Student: The target is a bacterial Hedgehog/Intein (Hint) domain-containing protein.

Target sequence: MPDPITHYTPDSSSPAGDFFSVTPDDDTDLSIYCRALYIGTTGDLALISVGGTTVTFRNVAAGSILPVRASRVLDTGTTATDIVALW

Starting minibinder: SSERMIRAMADVLIEFLDRLERAVAENELSGVSADELLAELGSSEEFQRIQAEEFAKYEAGESEEEVLEEFRESMKDFYRKNGLEPVVDS

Modelled complex:
Amino acid sequence: MPDPITHYTPDSSSPAGDFFSVTPDDDTDLSIYCRALYIGTTGDLALISVGGTTVTFRNVAAGSILPVRASRVLDTGTTATDIVALW
Amino acid sequence: SSERMIRAMADVLIEFLDRLERAVAENELSGVSADELLAELGSSEEFQRIQAEEFAKYEAGESEEEVLEEFRESMKDFYRKNGLEPVVDS
């Protein structure tokens, strides 16, 4: 049984390489490009990479870490929740 | 703690991403985009299972260092099995 990271709120300690919560939004870039995303609940994840490509991860299991450089996490196509960016 | 372990596992995965991106940029993986490769790998049940299995070992009491060594080796084998030769270290 995984220890859910969702009880940790990294934005209170915002040094470089820390965690911050992501709210999927089709029209808003992340404030900081991430290097990885932690996915808190099972679902699909749609994002725009820093290279400008739309990337979709299907059926990502809860507790998974996706090593991706993302500029935006899309609301359309994303059914996963409790998404945390690592930068 | 779990947060520290998640960060450590993320760092291993980020290292493999850096190597993949470098290999694509240098045309070592001709005809493919890093984003397309990443989408395929990240959606893989095996990729996600490796993470779940190693984190479960950590929760069961295996040391962080041992889990991370096993995780790194498992990810290396996963990349090789998927046609991604060892990332160039030069």
């Amino acid at each position: 049984m995984p220890d859910p990271i969702t009880h940790y709120t990294p934005d209170s300690s915002s040094p470089a390489g820390d965690f911050f919560s992501v709210t999927p939004d089709d029209d808003t870039d992340l404030s900081i490009y991430c290097r990885a995303l932690y996915i808190g609940t099972t679902g699909d994840l749609a994002l725009i990479s820093v290279g400008g490509t739309t990337v979709t991860f299907r059926n990502v299991a809860a507790g998974s870490i996706l090593p991706v450089r993302a500029s935006r996490v899309l609301d359309t196509g994303t059914t996963a929740t409790d998404i945390v960016a690592l930068w | 703690s779990s947060e520290r372990m998640i960060r450590a596992m993320a760092d291993v995965l980020i290292e493999f991403l850096d190597r993949l991106e470098r290999a694509v940029a240098e045309n070592e993986l001709s005809g493919v985009s890093a984003d397309e490769l990443l989408a395929e790998l990240g959606s893989s049940e095996e990729f996600q299972r490796i993470q779940a299995e190693e984190f479960a070992k950590y929760e069961a009491g295996e040391s962080e260092e041992e889990v991370l060594e096993e995780f790194r080796e498992s990810m290396k084998d996963f990349y090789r099995k998927n046609g991604l030769e060892p990332v160039v270290d030069s």

Tutor: All structures and binding effects here are model predictions, so experiments might show something different.

Student: With the starting binder as the incumbent, is the R7A design predicted to bind better, worse or the same?

Tutor: About the same. In helix 1, R7 packs against the target's F19 and L86 and hydrogen-bonds to its W87 backbone, but sits near its positively charged R35. Alanine keeps only the F19 contact. Relief from repulsion may offset the losses.

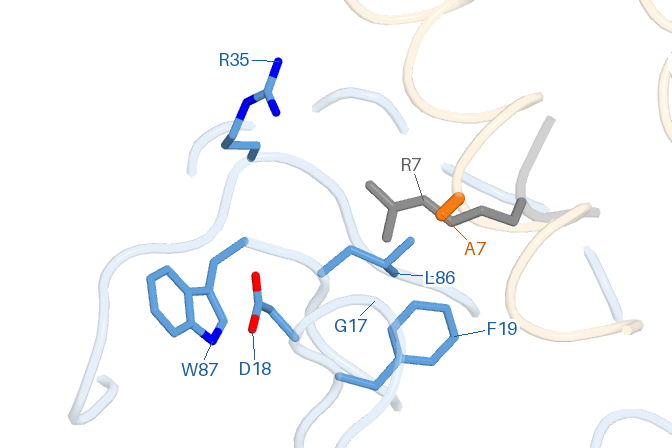
R7A near the target's F19, R35, L86 and W87, with the old side chain gray, the new one orange and target residues blue. Here and below, any dashes link polar atoms that lie close in one sampled model; the discussion ignores those that don't recur across predictions.

Student: Is the binder mutation D18R predicted to gain affinity?

Tutor: No, computed affinity is essentially unchanged. This helix 1 aspartate forms a salt bridge with the target's R69, while arginine finds no lasting partner. The bridge seems dispensable.

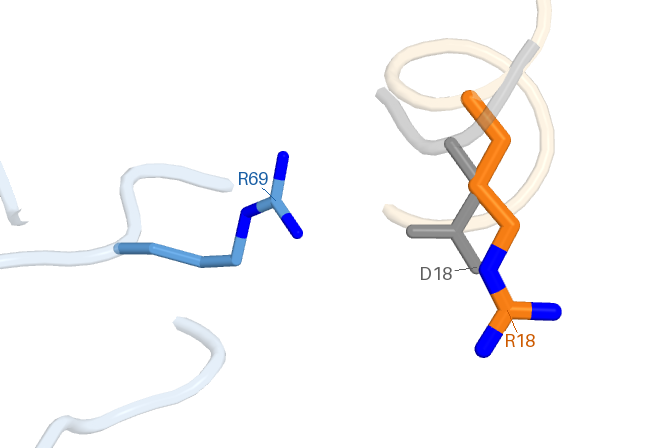
D18R beside the target's R69.

Student: How would A10P change the binder's modelled engagement with the target?

Tutor: It weakens it greatly. A10 rests against the target's I65, and with proline no reliable binding arrangement emerges. Proline lacks a backbone amide hydrogen, so it probably disrupts the middle of helix 1.

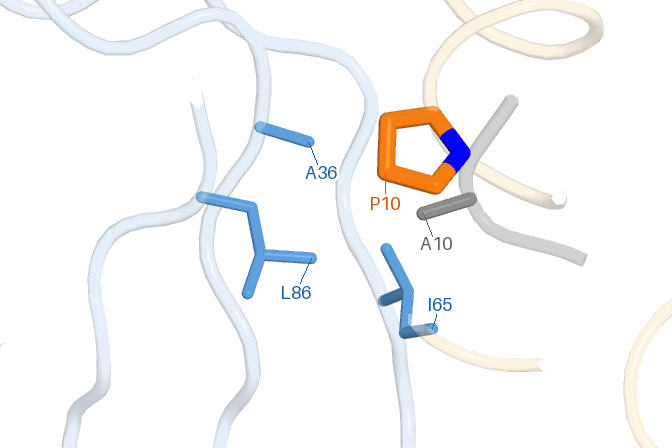
A10P with the target's A36, I65 and L86.

Student: Claim: the A10L design and the incumbent are predicted to bind about equally. True or false?

Tutor: False; the design is predicted to bind worse. Leucine touches the target's A36 and L86 instead of I65, while the binder's R7 loses its hydrogen bond to the target's W87. The extra bulk may push helix 1 out of place.

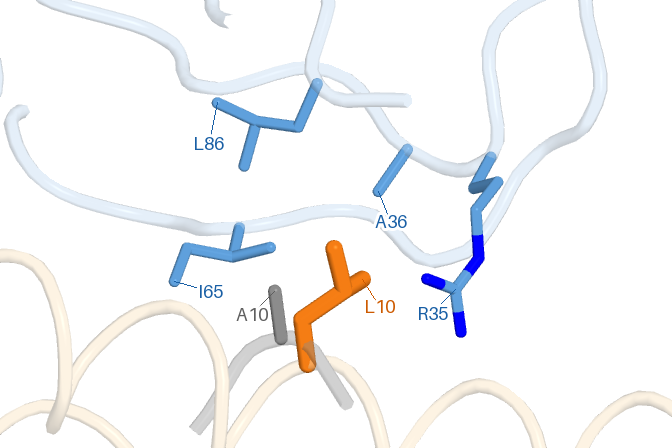
A10L among the target's R35, A36, I65 and L86.

Student: What happens to predicted binding when the binder carries L38F?

Tutor: It probably stays level. Leucine and phenylalanine at this helix 2 position both lie against the target's F57, P67 and V68. That hydrophobic patch apparently accepts the larger ring without rewarding it.

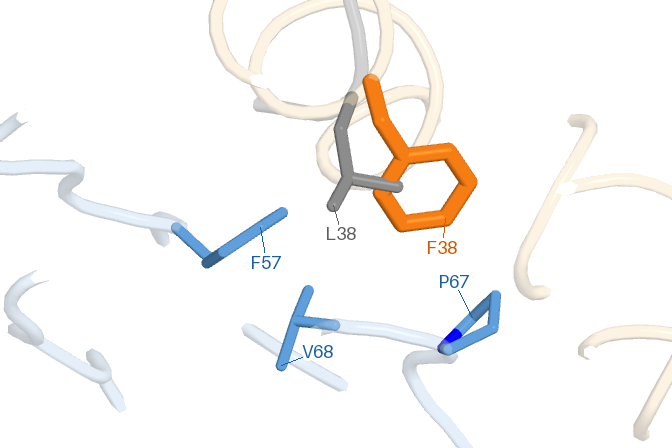
L38F against the target's F57, P67 and V68.

Student: Can a design with A23V and F55Q out-bind the incumbent in the predictions?

Tutor: No, it ties. Position 23 in helix 1 makes no lasting target contact either way. In helix 3, F55 only grazes the target's P2, whereas glutamine hydrogen-bonds to the target's G63 backbone. A new hydrogen bond need not bring a net gain.

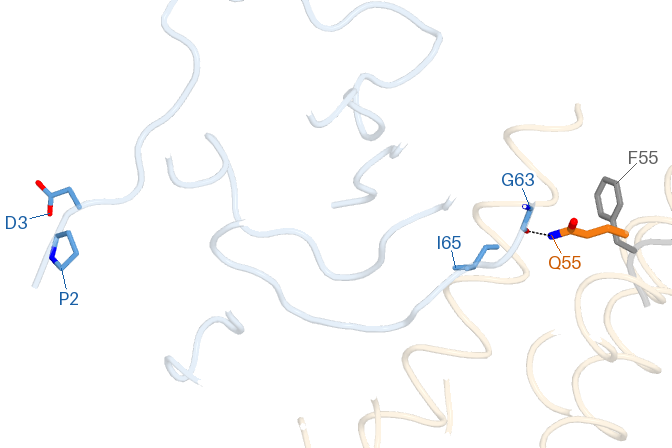
F55Q near the target's P2, G63 and I65.

Student: Is E21Q with Q51A predicted to be better, worse or the same?

Tutor: Far worse, with no dependable model of the complex. In the incumbent, E21 in helix 1 forms a salt bridge with the target's R69, and Q51 in helix 3 packs against the target's I65 and hydrogen-bonds to its backbone. The mutations remove both the charge and the bonding amide, so either could be responsible.

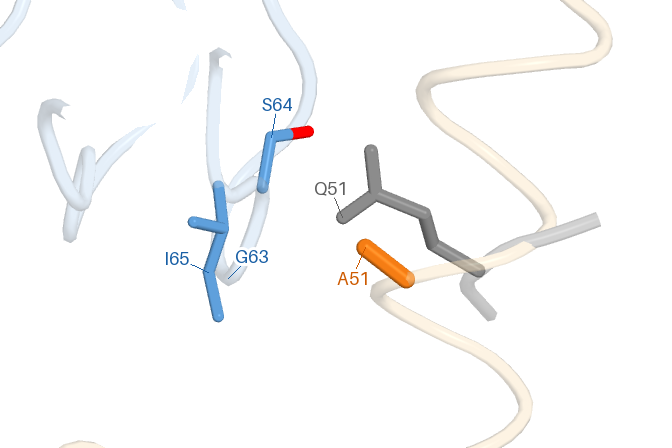
Q51A beside the target's G63, S64 and I65.

Student: Do A10G and L38R together raise predicted affinity?

Tutor: No, they reduce it sharply, and the binder's placement becomes uncertain. Glycine removes the methyl group that meets the target's I65 and may loosen helix 1. Arginine brings charge to the target's hydrophobic F57, P67 and V68. Both are plausible causes, and this design cannot separate them.

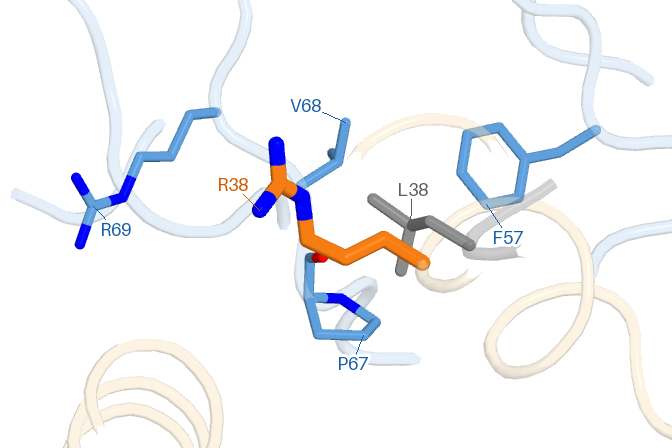
L38R with the target's F57, P67, V68 and R69.

Student: How would the binder mutation D18Q change modelled engagement?

Tutor: It leaves it about unchanged. Glutamine gives up the salt bridge with the target's R69 and makes no regular contact in its place. As with arginine, the binder seems to manage without this acid.

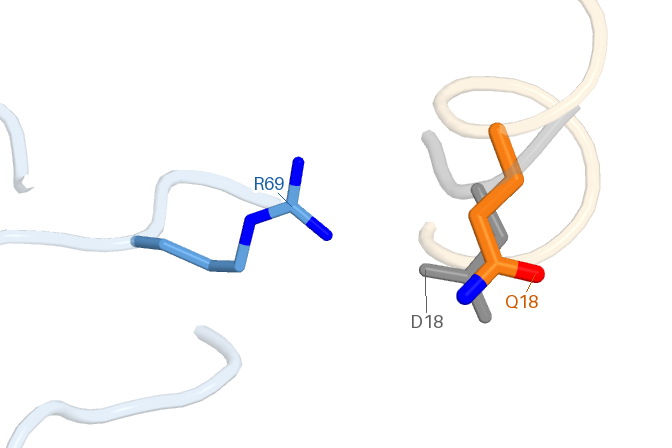
D18Q beside the target's R69.

Student: Claim: a design with E21A and A39E ties with the incumbent in predicted binding. True or false?

Tutor: False; it is predicted to bind worse. Position 21 loses its packing and salt bridge with the target's R69. In helix 2, A39 only brushes the target's V55, T56 and F57, while glutamate packs against V55 and T56 and hydrogen-bonds to the T56 backbone. The lost bridge could be the cost, but so could a charge crowded against that strand.

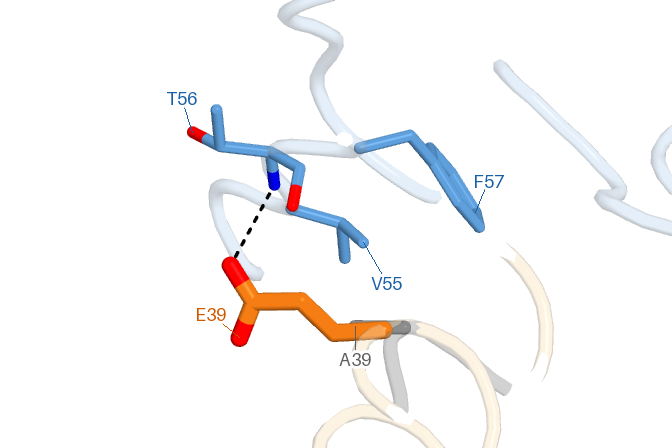
A39E along the target's V55, T56 and F57.

Student: What happens to predicted binding with A8R and I14V?

Tutor: It probably improves, and this design becomes the incumbent. Both mutations lie in helix 1. Position 8 has no persistent target contact before or after. I14 packs against the target's R35 and A36, and valine keeps only R35. A smaller side chain may seat the helix better, or arginine may help indirectly; neither is tested alone.

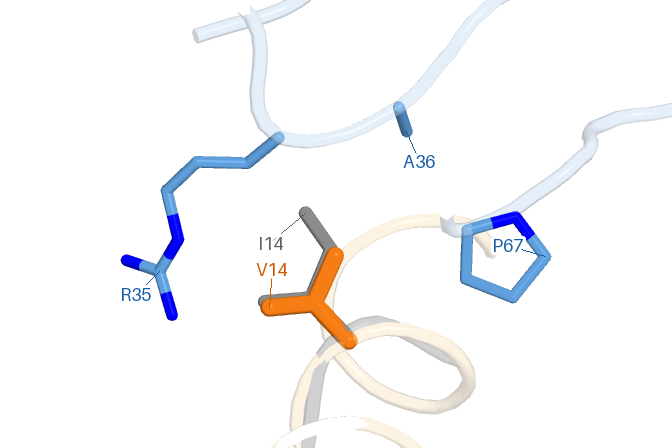
I14V near the target's R35, A36 and P67.

Student: Can adding E3P and S90Q out-bind that incumbent in the predictions?

Tutor: Yes, it can, and both are carried forward. E3 lies against the target's Y8, whereas proline meets the target's F19. Proline is easily accommodated in a helix's first turn and pairs well with aromatic rings. Position 90, at the binder's tail, has no steady contact either way. That makes E3P the likelier contributor, though it is not isolated.

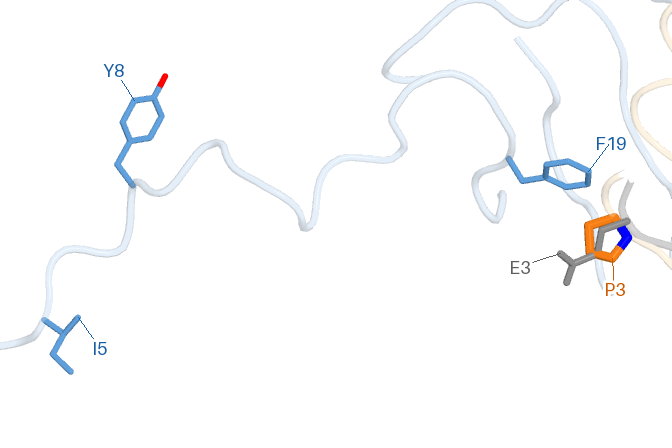
E3P with the target's I5, Y8 and F19.

Student: Is the S30T design predicted to be better, worse or the same?

Tutor: Far worse. Neither serine nor threonine in this binder loop holds a contact with the target. Nearby helix 2 shifts its contacts, with the binder's A39 picking up the target's V55 and F57, but that does not explain the drop. Threonine's branched side chain might strain the loop.

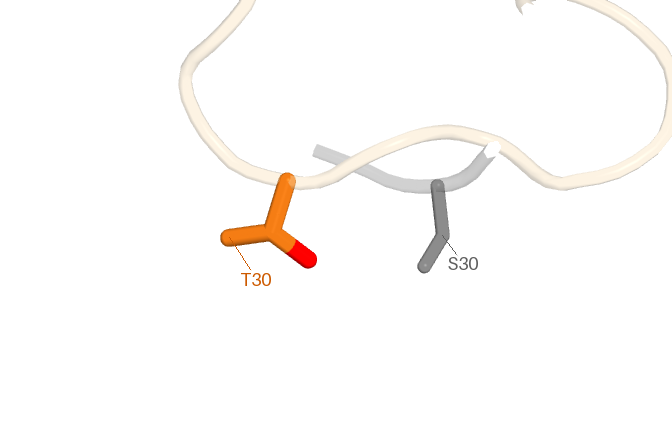
S30T, with the old binder laid onto the new pose and no target residue close enough to draw.

Student: Are S43N and Q48K, taken together, predicted to gain affinity?

Tutor: No, predicted affinity falls. S43 in helix 2 hydrogen-bonds to the target's R58 backbone; asparagine keeps that, bonds to the T56 backbone too and touches F57. Q48 in helix 3 packs against the target's V60 and A61 and bonds to the A61 backbone; lysine bonds to the R58 and N59 backbone instead. Losing the fit at V60 and A61 may outweigh the new bonds, though either mutation could be at fault.

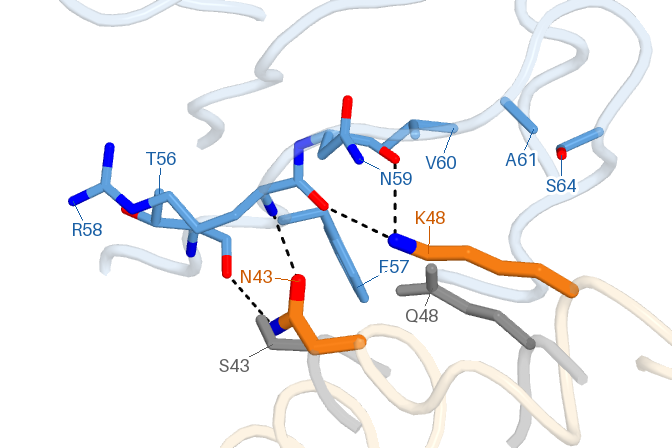
S43N and Q48K along the target's T56 to A61, with S64 also drawn.

Student: How would L17I with Q48N change modelled engagement?

Tutor: It weakens it greatly. L17 in helix 1 touches the target's P67 and R69, and isoleucine keeps only P67. The shorter asparagine at 48 still touches the target's A61, but loses V60 and swaps the A61 backbone bond for one to S64. Glutamine's reach may matter, although isoleucine's branching could also hurt.

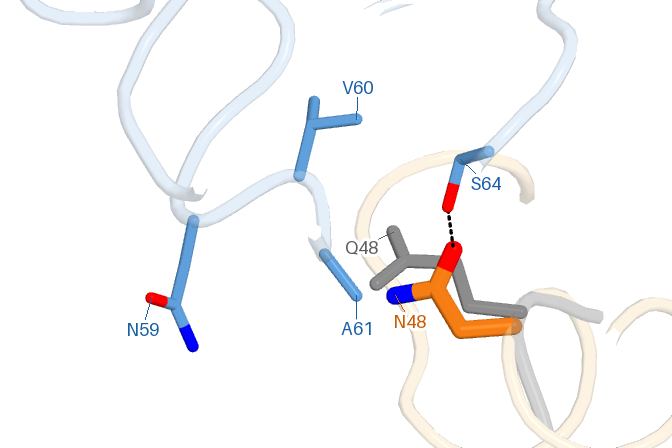
Q48N near the target's N59, V60, A61 and S64.

Student: Claim: the L17A design and the incumbent are predicted to bind about equally. True or false?

Tutor: False; the design is predicted to bind better and becomes the incumbent. Alanine keeps the target's P67 and lets go of R69. The binder's V14 now reaches P67 too, and its A39 meets the target's V55 and F57, though its L38 loses F57. Less bulk may let the helices settle more closely. Isoleucine also lost R69, so that loss alone is an unlikely explanation.

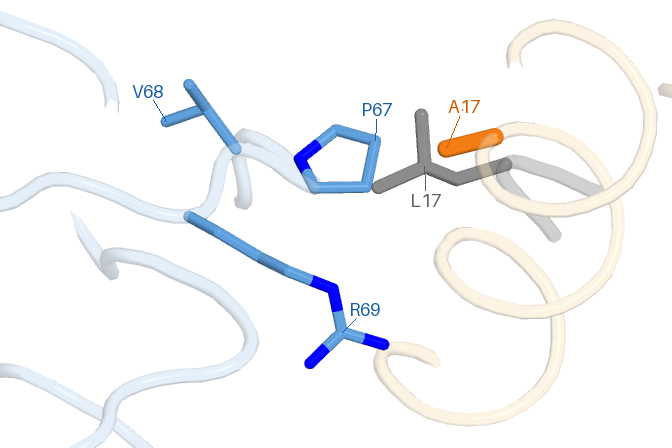
L17A with the target's P67, V68 and R69.

Student: What happens to predicted binding when the binder carries A10S?

Tutor: It probably stays level, so alanine remains. Serine packs against the target's I65 just as alanine does. Given the leucine and proline results, this position seems to need a small side chain that preserves the helix, and a hydroxyl is acceptable.

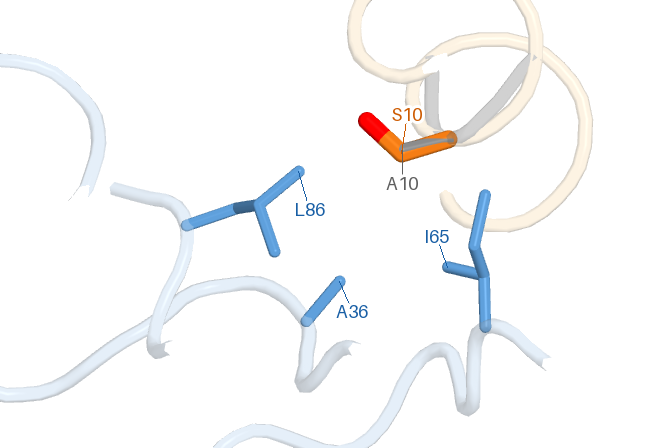
A10S near the target's A36, I65 and L86, with the old binder laid onto the new pose.

Student: Can the S43D design out-bind the incumbent in the predictions?

Tutor: No, it falls far short. Aspartate retains the hydrogen bond to the target's R58 backbone but packs against F57 instead of R58. The binder also loses packing between its V14 and the target's P67, and between its Q48 and the target's A61. No salt bridge with R58 appears, so the charge may be partly buried without compensation.

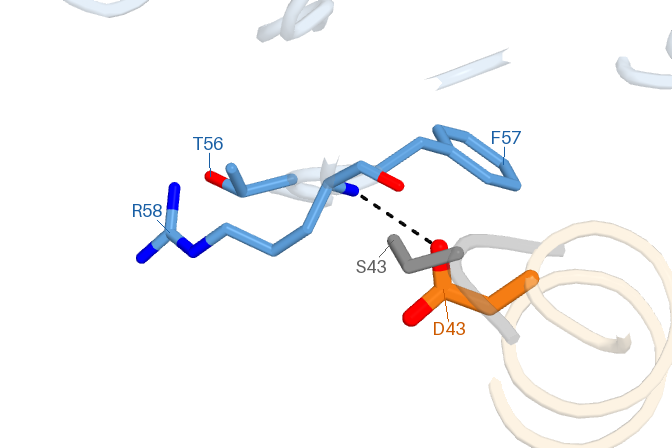
S43D beside the target's T56, F57 and R58.

Student: Which design is best overall?

Tutor: The one carrying E3P, A8R, I14V, L17A and S90Q. It is predicted to bind far better than the starting binder, with a confidently modelled interface.

Its sequence is: SSPRMIRRMADVLVEFADRLERAVAENELSGVSADELLAELGSSEEFQRIQAEEFAKYEAGESEEEVLEEFRESMKDFYRKNGLEPVVDQ

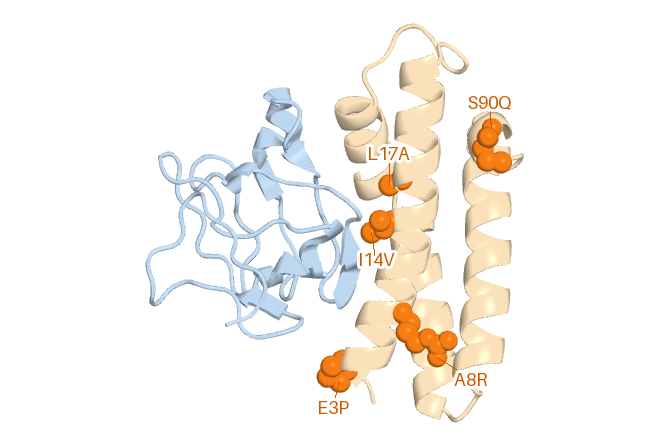
The whole final complex, with the target pale blue, the binder pale orange and side chains that differ from the start as orange spheres.

Student: What does this target want from a binder?

Tutor: The predictions favor a close, largely hydrophobic fit over the target's F19, I65 and P67. On the binder, P3 and I6 cover F19; I6, A10 and L13 meet I65; and L13, V14, A17, L38 and F47 surround P67. Small side chains suit that face: alanine or serine at 10, alanine at 17 and possibly valine at 14. Position 38 accepts leucine or phenylalanine.

Around this core, they favor keeping the neutral polar S43, Q48 and Q51, which hydrogen-bond to the target's backbone at R58, A61 and I65, though the evidence for the glutamines comes from paired mutations. The binder's D35 bonds to the target's S49 and T53 but is untested. The binder's R7 and D18 appear replaceable, at least in the starting design.

Avoid proline or leucine at binder position 10, aspartate at 43 and threonine at 30, even though that loop position makes no steady target contact. Charges at 38 or 39 and loss of the acid at 21 are also suspect, but appear only in paired mutations. Extra contacts alone do not ensure better predicted binding.